# Fitting an antibody to an Enterococcus CAP domain

The surface this antibody covers combines strands rich in hydrophobic side chains, helices bearing tryptophans and charged residues, and loops that present tyrosines. It belongs to a CAP domain-containing protein from Enterococcus, and the binder is an Fv, a pair of heavy and light variable domains.

Target sequence: NPVSWDTSLAAAATQRAQQILASNYTIPNNHWSTAGEVLAFYYSAGTDVINAWYTERNMISATGTGHRDWELDPSTTKVGFGYAGQVIVGRSN

Starting design: VH: EVQLVQSGAELKKPGESLKISCKASGYSFLMSFMVWVRQMPGEGLEWMGSINNLGSESRYSLSFEGRVTFSVDKSTTTAYLQWSSLKVSDSAIYYCARLDLFISSGFAFDPWGQGTLVTVSS VL: DIVMTQSPSSLSASVGDRVTITCRASQSIGINLNWYQQKPGKAPKVLIYAASNLESGIPSRFSGSGSGSHFTLTISSLQPEDFATYYCQEFRIIGPWTFGQGTKVEIK

Predicted complex (target, then binder):
């Protein structure tokens, strides 16, 4: 299913990324209670990761393999990503 | 089925080079890291480093930097661990393990390969 | 880098005993700690992630607790199949992802 970018989700993701960076990459306890949130890091530019995620999500329904609960949720219609340093955060509806 | 299948046991002499493999299947190779863990005989687990499969970028623990090289072949979804010159002290079991790039619930290495026994003796 | 120290290094216990293993981090890591089990001749497997979350398929006799720099793994009623070595691992989002030295559990 196609998804669209949501600026509110992206802003929330950026704030979470900044929080993680400021805590020396420690994941806050409320990550696990925040619906639609995924965390990642990347050694190079975060846009490569976001583009690869988007491409893979659009392909996964055709191949049906791999464990990607957040990536595979067919009810998702909106997504936003944010980053700070090497931290990438994704938020979905 | 998510699997990591490692290449078979190796018997080598000091000074020889070696490249061992870890073939991934059943999941998105590009949206993951491959991590390498050493276990010396009778000892604990030791993180060697990781490679970002998407960008082919590696990070090594201080004990292993300069001693080993990680690489990936994206077309075969295979990760490699390589020594240019083996020492007797490299005798160990070497595991590969997956870490998903995006972590929604867990931050654990899962799955692990079955391990590759490397024996270096003169 | 963070040093992870487990205690005890080994222990012997009877089937049915309550077993507690501790792990200390040299600096605070919040709840960013995993526990693994490794049986002889086998690859490790994850038991608990984020200090207290039980991995799918792991028996409920395993539990984890703690935060900051002090963590425990508890087996409420030791079973014969729990003979293994247990490792803690610090896991902040960016490595290194350091393991403790391990705790070997032997069944009497």
């Amino acid at each position: 299913n196609p998804v669209s970018w949501d600026t509110s989700l992206a802003a929330a993701a950026t704030q979470r990324a900044q929080q993680i960076l400021a805590s020396n990459y420690t994941i806050p306890n409320n990550h696990w209670s925040t619906a639609g949130e995924v965390l990642a890091f990347y050694y190079s530019a975060g846009t490569d990761v976001i583009n690869a995620w988007y491409t893979e999500r659009n392909m996964i329904s055709a191949t049906g393999t791999g464990h990607r609960d957040w990536e595979l949720d067919p009810s998702t219609t909106k997504v936003g990503f944010g980053y700070a340093g090497q931290v990438i955060v994704g938020r979905s509806n | 089925e998510v699997q990591l299948v490692q290449s078979g046991a190796e018997l080598k002499k000091p000074g020889e080079s070696l490249k061992i493999s870890c073939k991934a299947s059943g999941y998105s190779f590009l949206m993951s890291f491959m991590v390498w863990v050493r276990q010396m005989p009778g000892e604990g687990l030791e993180w060697m480093g990781s490679i970002n499969n998407l960008g082919s970028e590696s990070r090594y623990s201080l004990s292993f930097e300069g001693r080993v090289t990680f690489s990936v072949d994206k077309s075969t979804t295979t990760a490699y661990l390589q020594w240019s010159s083996l020492k007797v002290s490299d005798s160990a079991i070497y595991y590969c393990a997956r870490l998903d790039l995006f972590i929604s619930s867990g931050f654990a290495f899962d799955p692990w390969g079955q391990g590759t026994l490397v024996t270096v003796s003169s | 880098d963070i040093v992870m120290t487990q205690s005890p290094s080994s222990l012997s216990a009877s089937v049915g005993d309550r077993v507690t293993i501790t792990c200390r981090a040299s600096q605070s890591i919040g709840i960013n700690l995993n526990w693994y089990q490794q049986k002889p001749g086998k690859a490790p497997k994850v038991l608990i992630y984020a200090a207290s979350n039980l991995e799918s398929g792991i028996p409920s006799r395993f539990s984890g607790s703690g935060s900051g720099s002090h963590f425990t793994l508890t087996i409420s009623s030791l079973q014969p199949e729990d003979f293994a070595t247990y490792y803690c691992q610090e896991f902040r989002i960016i490595g290194p992802w350091t393991f403790g030295q391990g705790t070997k559990v032997e069944i009497k």

Every structure here is a prediction, and every effect on binding is computed from those models rather than measured. Binder residues carry H: for the heavy chain or L: for the light, and residues without a prefix are the target's. Numbering is sequential along each chain and follows no antibody scheme.

Each step mutates the running best, initially the starting design, and its mutations are carried forward only if the prediction improves.

## Step 1

We begin in CDR-H3, with F to Y at position H:102 and F to T at position H:107. H:F102 rests against V38, A40, V49, W53 and F81, and H:F107 against I27, W32 and L39. Would you expect this variant to bind less or more avidly?

Less avidly, by prediction, and no reliable placement emerges. A hydroxyl in one hydrophobic patch or a ring lost from the other could be responsible.

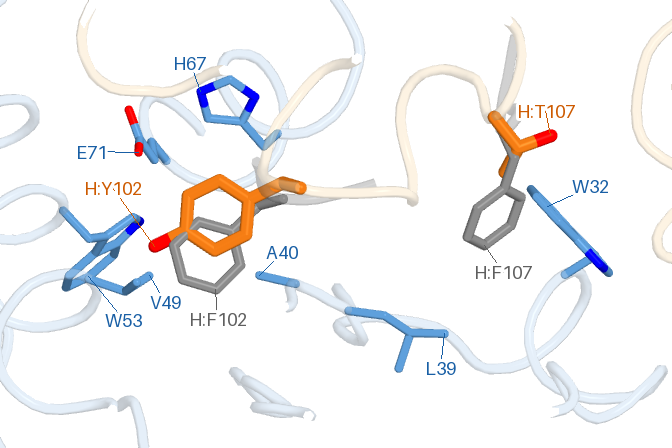
F to Y at H:102 and F to T at H:107, old side chains gray and new orange, with target residues including W32, V49 and W53 in blue. Dashes in these pictures mark polar contacts in a single prediction; the text goes by what most predictions agree on, which may be fewer bonds.

## Step 2

Next comes S to E at position H:58, a CDR-H2 site with no stable target contact. Does predicted binding rise?

No, it stays flat. A few contacts shift elsewhere, but the glutamate finds no partner either, which probably explains the indifference.

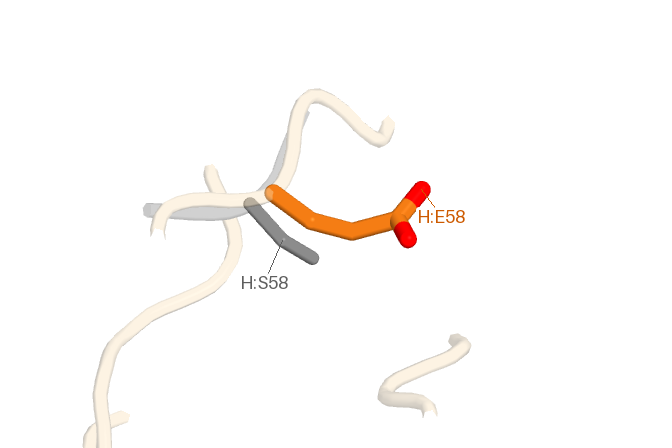
S to E at H:58, with no target residue near enough to draw.

## Step 3

Now take S to R at position H:58 with D to S at position H:100. The serine has no partner, while the aspartate forms a salt bridge with R68. Is the predicted result a better or a worse binder?

Neither; it stays comparable. The new residues make no lasting contact with the target, so the salt bridge appears dispensable.

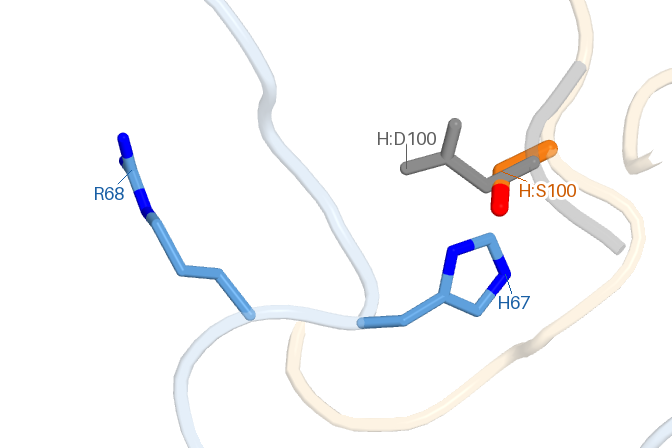
D to S at H:100, beside H67 and R68.

## Step 4

H:G26 grazes T65, while L:R92 lies against Y25 and hydrogen-bonds to the N24 backbone. With G to D at position H:26 and R to Y at position L:92, does the modelled antibody bind less or more avidly?

Less avidly. The complex is too uncertain to read contacts from. Losing the arginine's hydrogen bond or the glycine's backbone freedom might be the cost.

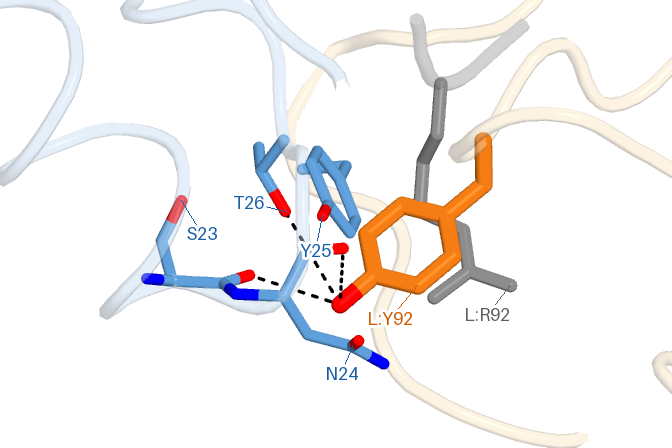
R to Y at L:92, near N24, Y25 and T26.

## Step 5

In CDR-L3, L:I93 shares a backbone hydrogen bond with Y25 and nestles among Y25, I27, L39, F41 and V87. Can you determine whether predicted binding rises after I to V at position L:93?

It stays flat. Valine retains only the packing against Y25, while L:N32 gains a hydrogen bond to W32, which may compensate.

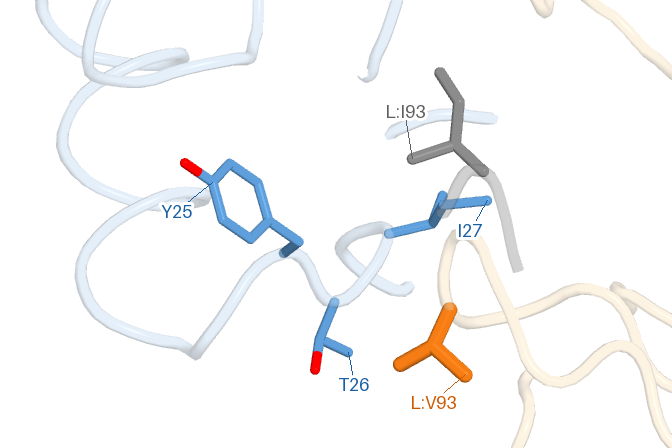
I to V at L:93, near Y25, T26 and I27, with the old binder overlaid on the new pose.

## Step 6

Return to the CDR-H3 aspartate that pairs with R68. Does D to P at position H:100 make a better or a worse binder?

A better binder, by prediction, and it becomes the running best. Proline leans against R68 in place of the salt bridge, and L:I93 loses V87. Since serine here, alongside another mutation, brings no gain, removing the charge seems insufficient. Proline's ring restricts the backbone and may hold the loop in a useful shape.

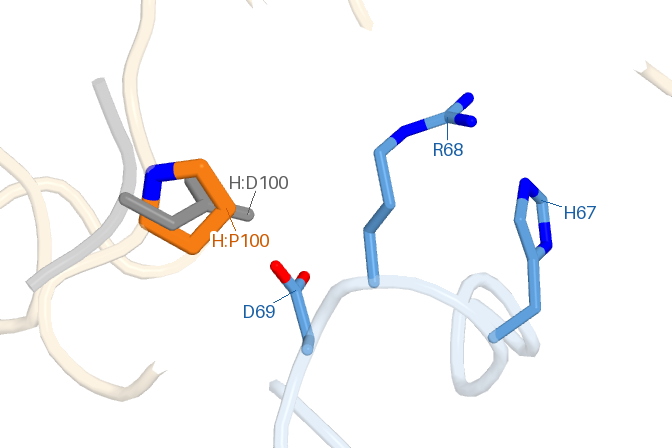
D to P at H:100, beside H67, R68 and D69.

## Step 7

Consider F to M at position H:33, L to T at H:54, I to V at L:31 and I to F at L:93. H:F33 brushes F41 and Y43, H:L54 meets V49 and A52, L:I31 meets W32, and L:I93 sits among I20, Y25, I27 and F41. Is predicted binding less or more avid?

Less avid. H:M33 reaches F41, L:V31 meets N29, and L:F93 keeps the backbone bond and broad packing, but H:T54 loses hold of the target. That lost hydrophobic contact is one possible cause among four mutations.

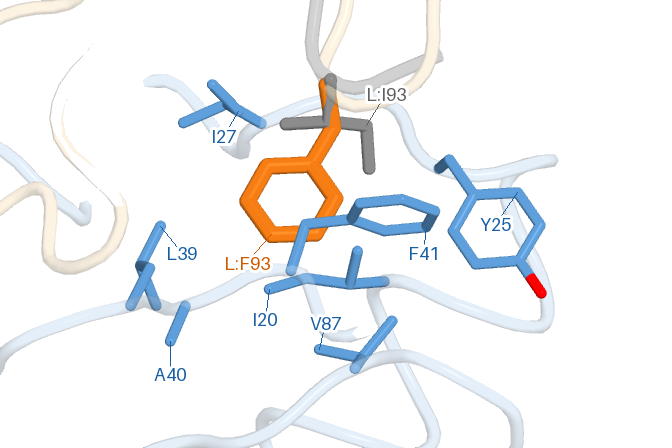
I to F at L:93, among Y25, I27, F41 and V87.

## Step 8

Here we have L to V at position H:30, F to N at H:102, G to M at H:106 and I to T at L:94. H:L30 skims E56, H:F102 fills the patch around V49 and W53, H:G106 skims W32 and R68, and L:I94 touches Y25 and Y42. Does computed binding rise?

No, it falls steeply, leaving no trustworthy pose. Small, polar asparagine seems a poor substitute for the ring, though the other mutations may contribute.

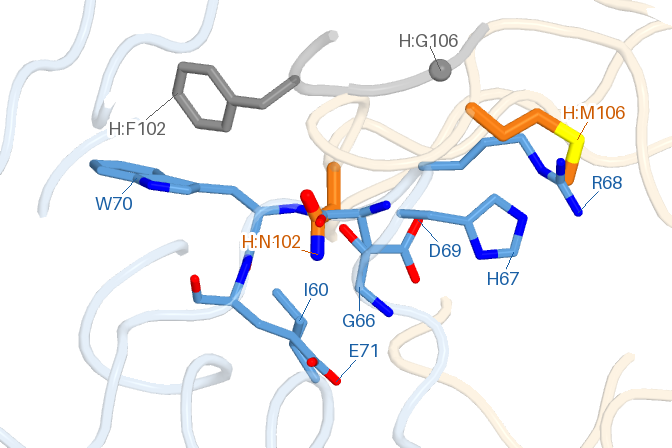
F to N at H:102 and G to M at H:106, overlaid on the earlier pose, with H67, R68 and W70.

## Step 9

Try F to M at position H:33, D to Y at H:110, I to R at L:31 and G to F at L:95. H:F33 grazes F41 and Y43, H:D110 salt-bridges R68, L:I31 touches W32, and L:G95 has no steady partner. Do you expect a better or a worse binder?

Neither; the prediction stays comparable. H:M33 meets Y43, H:Y110 meets H67, L:R31 meets N29 and L:F95 meets F41. The new packing may offset the lost salt bridge.

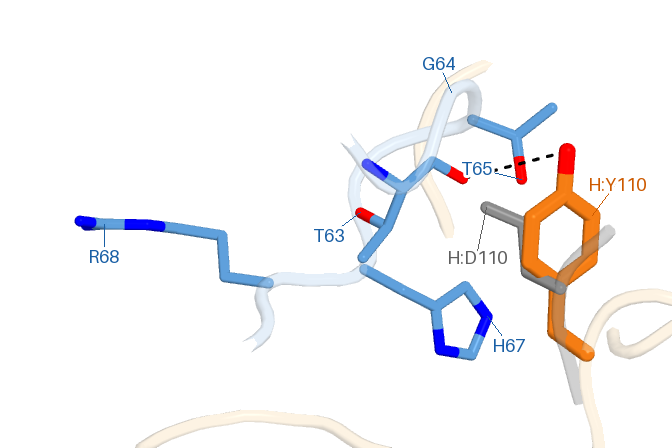
D to Y at H:110, near T65, H67 and R68.

## Step 10

L:N53, in CDR-L2, makes no persistent contact. After N to R at position L:53, does the variant bind less or more avidly than the running best?

About equally avidly, in the model. Arginine lies against W32, but L:I31 loses that same tryptophan and H:L54 loses V49, so gains and losses plausibly cancel.

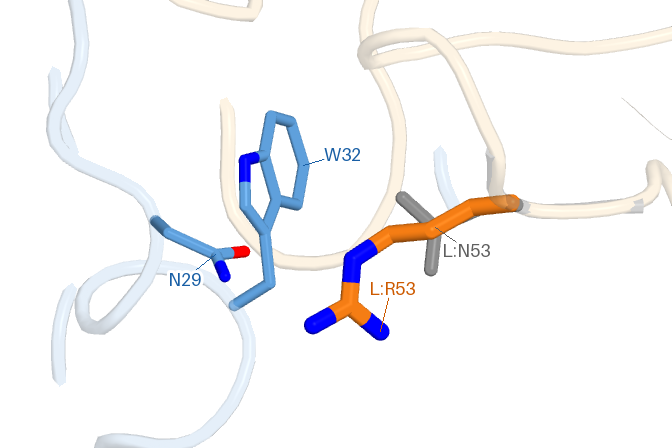
N to R at L:53, near N29 and W32, with the old binder overlaid on the new pose.

## Step 11

H:P100 rests on R68, and L:I31 on W32. Does predicted binding rise after P to K at position H:100 and I to L at position L:31?

No, it falls a long way, and the binder cannot be placed reliably. Lysine removes proline's constraint and could bring a positive charge near R68. That makes it the likelier cause, although the leucine is not tested alone.

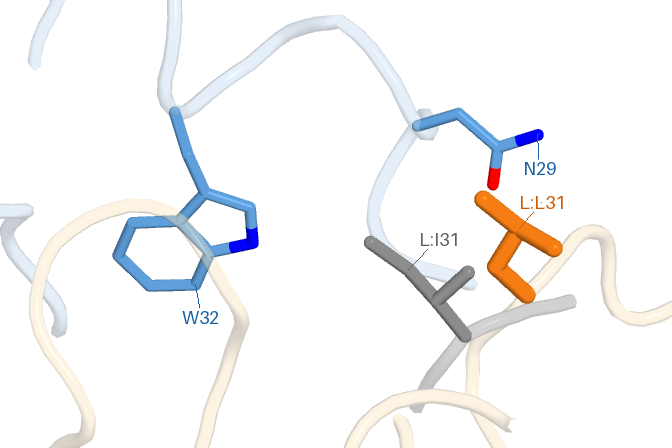
I to L at L:31, beside N29 and W32.

## Step 12

The mutations are Y to D at position H:27, L to V at H:54, Y to H at L:49 and R to K at L:92. H:Y27 has no stable contact, H:L54 touches V49 and A52, framework residue L:Y49 brushes R68, and L:R92 brushes N24. Is this a better or a worse binder?

A worse binder, by prediction. H:V54 meets D48 and A52, L:H49 meets W32, and the other two only graze the target. H:F102 loses F81, but the contacts offer no clear explanation.

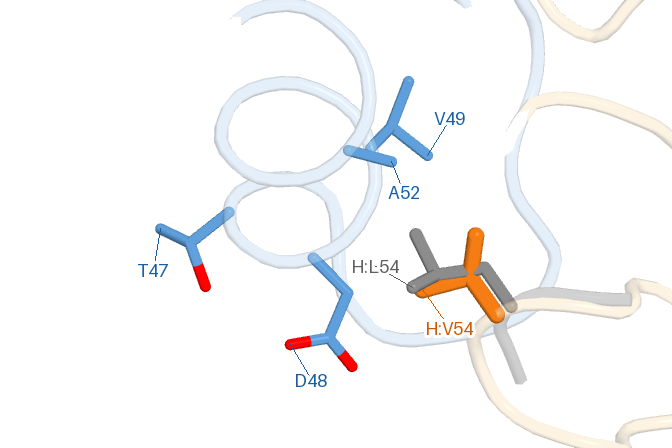
L to V at H:54, near D48, V49 and A52.

## Step 13

In CDR-H3, H:L101 lightly touches L39, A40 and V49. With L to F at position H:101, is modelled binding less or more avid?

Less avid, even though the ring settles against V49 and L:I93 gains A40. The contacts do not account for this; perhaps the bulkier side chain strains the loop.

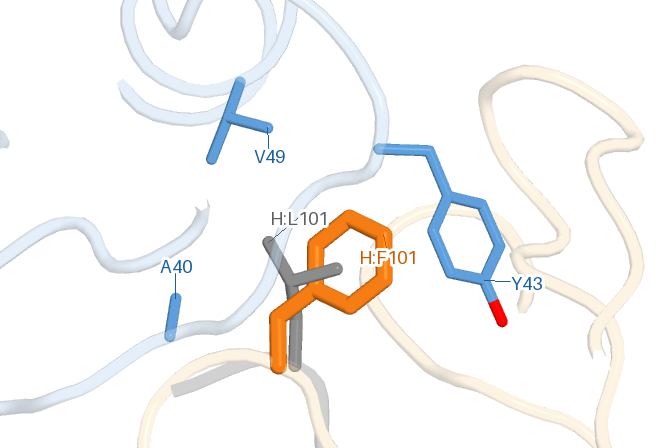
L to F at H:101, near A40, Y43 and V49.

## Step 14

Within CDR-L3, take F to L at position L:91 and G to P at position L:95. The phenylalanine lies against I27 and W32, and the glycine has no regular partner. Does predicted binding rise?

Yes, it rises, and both mutations join the running best. L:P95 rests on F41, while L:L91 only skims I27. Elsewhere H:I103 gains I27, L:R92 gains Y25 and L:I93 gains A40, though some contacts with W32, W53 and F81 disappear. A stiffer, less crowded loop may seat better, but neither mutation can take sole credit.

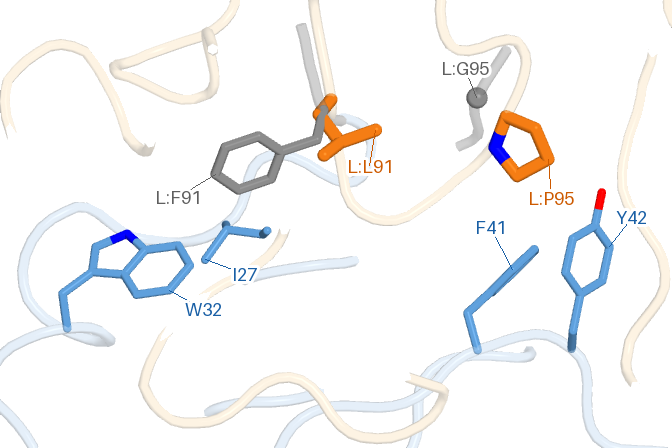
G to P at L:95 and F to L at L:91, with I27, W32, F41 and Y42.

## Step 15

Now come L to I at position H:54, G to F at H:106, F to L at H:107 and N to K at L:32. H:L54 grazes D48 and A52, H:G106 grazes W32, and H:F107 touches I27. L:N32 meets T26 and I27, hydrogen-bonding to the latter's backbone. Would you predict a better or a worse binder?

A far worse binder, as computed, with no dependable pose. Crowding at the former glycine or disrupted contacts around I27 could each contribute.

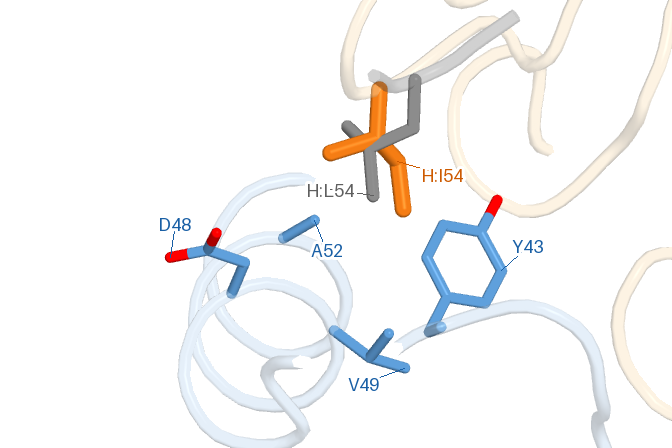
L to I at H:54, near Y43, D48, V49 and A52.

## Step 16

H:N52 is just within reach of F41 and Y42. After N to R at position H:52, does the variant bind less or more avidly?

About equally avidly, by prediction. Arginine lies along Y43 and forms a salt bridge with D48. The cost of stripping water from the charges and ordering a long side chain may consume the gain.

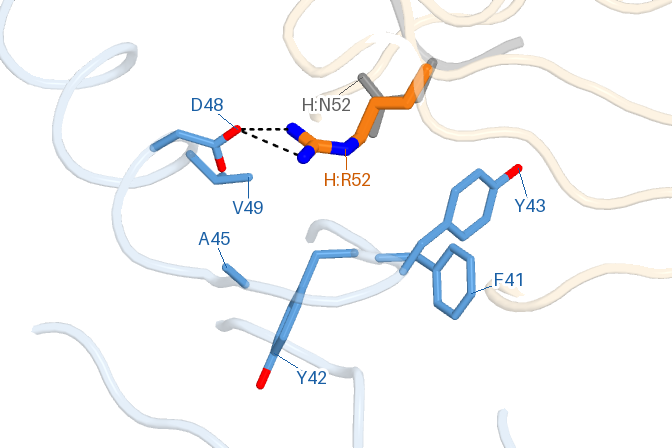
N to R at H:52, with F41, Y42, Y43 and D48.

## Step 17

Consider S to R at position H:28, R to D at H:98, A to F at H:108 and N to R at L:53. H:S28 hydrogen-bonds to E56, H:R98 salt-bridges D69, and the other two lack stable contacts. Does computed binding rise?

Yes, it rises, and all four enter the running best. H:R28 salt-bridges E56, lies against R68 and hydrogen-bonds to its backbone. H:D98 salt-bridges R68, while H:F108 and H:P100 touch H67. L:R53 hydrogen-bonds to N29 and rests on W32. Since that arginine alone changes little in step 10, the heavy chain's charge pairing and packing probably matter, though no single mutation is isolated.

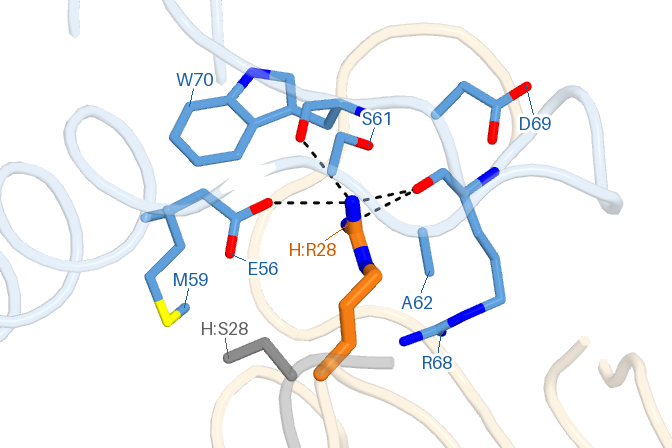
S to R at H:28, near E56, R68 and D69.

## Step 18

H:S58 brushes Y43, and L:R53 engages N29 and W32. Do S to H at position H:58 and R to K at position L:53 make a better or a worse binder?

Neither; predicted binding stays comparable, and the running best stands. Histidine still only brushes Y43. Lysine keeps W32 but loses the N29 hydrogen bond, suggesting that this bond adds little.

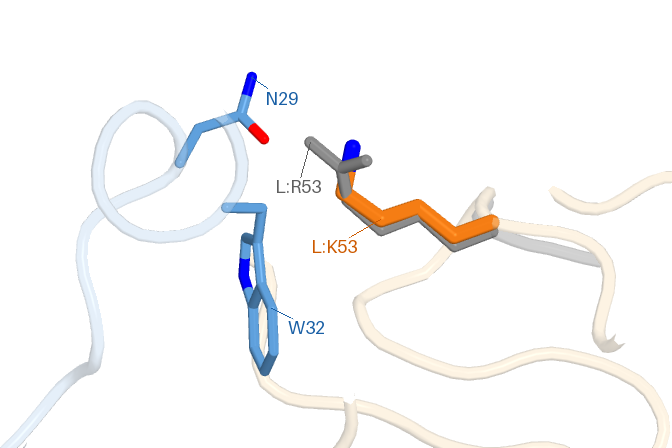
R to K at L:53, beside N29 and W32.

## What this target wants from a binder

The overall best is the design from step 17, carrying H:R28, H:D98, H:P100, H:F108, L:R53, L:L91 and L:P95. It is predicted to bind far better than the start, with moderate confidence in the modelled interface.

Final design: VH: EVQLVQSGAELKKPGESLKISCKASGYRFLMSFMVWVRQMPGEGLEWMGSINNLGSESRYSLSFEGRVTFSVDKSTTTAYLQWSSLKVSDSAIYYCADLPLFISSGFFFDPWGQGTLVTVSS VL: DIVMTQSPSSLSASVGDRVTITCRASQSIGINLNWYQQKPGKAPKVLIYAASRLESGIPSRFSGSGSGSHFTLTISSLQPEDFATYYCQELRIIPPWTFGQGTKVEIK

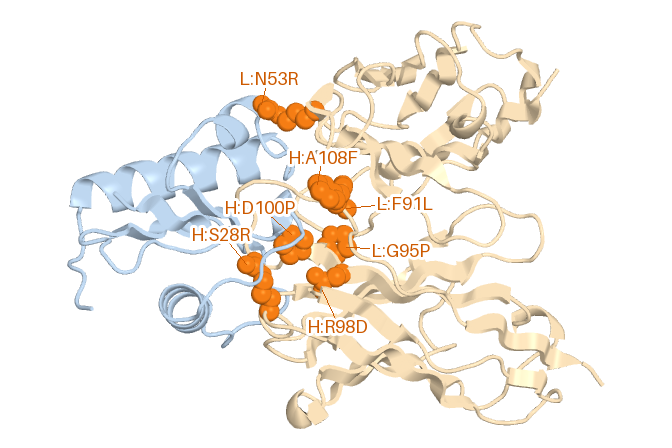
The whole final complex, target pale blue and binder pale orange, with side chains that differ from the start as orange spheres.

The predictions favor a hydrophobic center supplied by CDR-H3. H:F102 sits against A40, V49, A52 and W53, H:I103 pairs its backbone with L39, and H:F107 covers I27. Alongside, L:I93 and L:I94 offer nonpolar surface to Y25 and F41, although valine is tolerated at L:93, and L:N32 supplies a hydrogen bond to the I27 backbone.

Around that center, they favor proline at H:100, the only gain traced to a single mutation, and proline at L:95 together with leucine at L:91. They also favor, as part of one group, a positive H:28 facing E56, a negative H:98 facing R68 and an aromatic H:108 against H67. Position H:58 accepts varied side chains without evident benefit.

The models argue against phenylalanine at H:101. Less certainly, because these mutations come with others, they discourage more polar residues at H:102, smaller ones at H:107, bulk at H:106, lysine at H:100 or L:32, and replacement of H:L54 or L:R92. An added contact, even a salt bridge, does not ensure better predicted binding: the favored designs keep the hydrophobic center and refine the loops around it.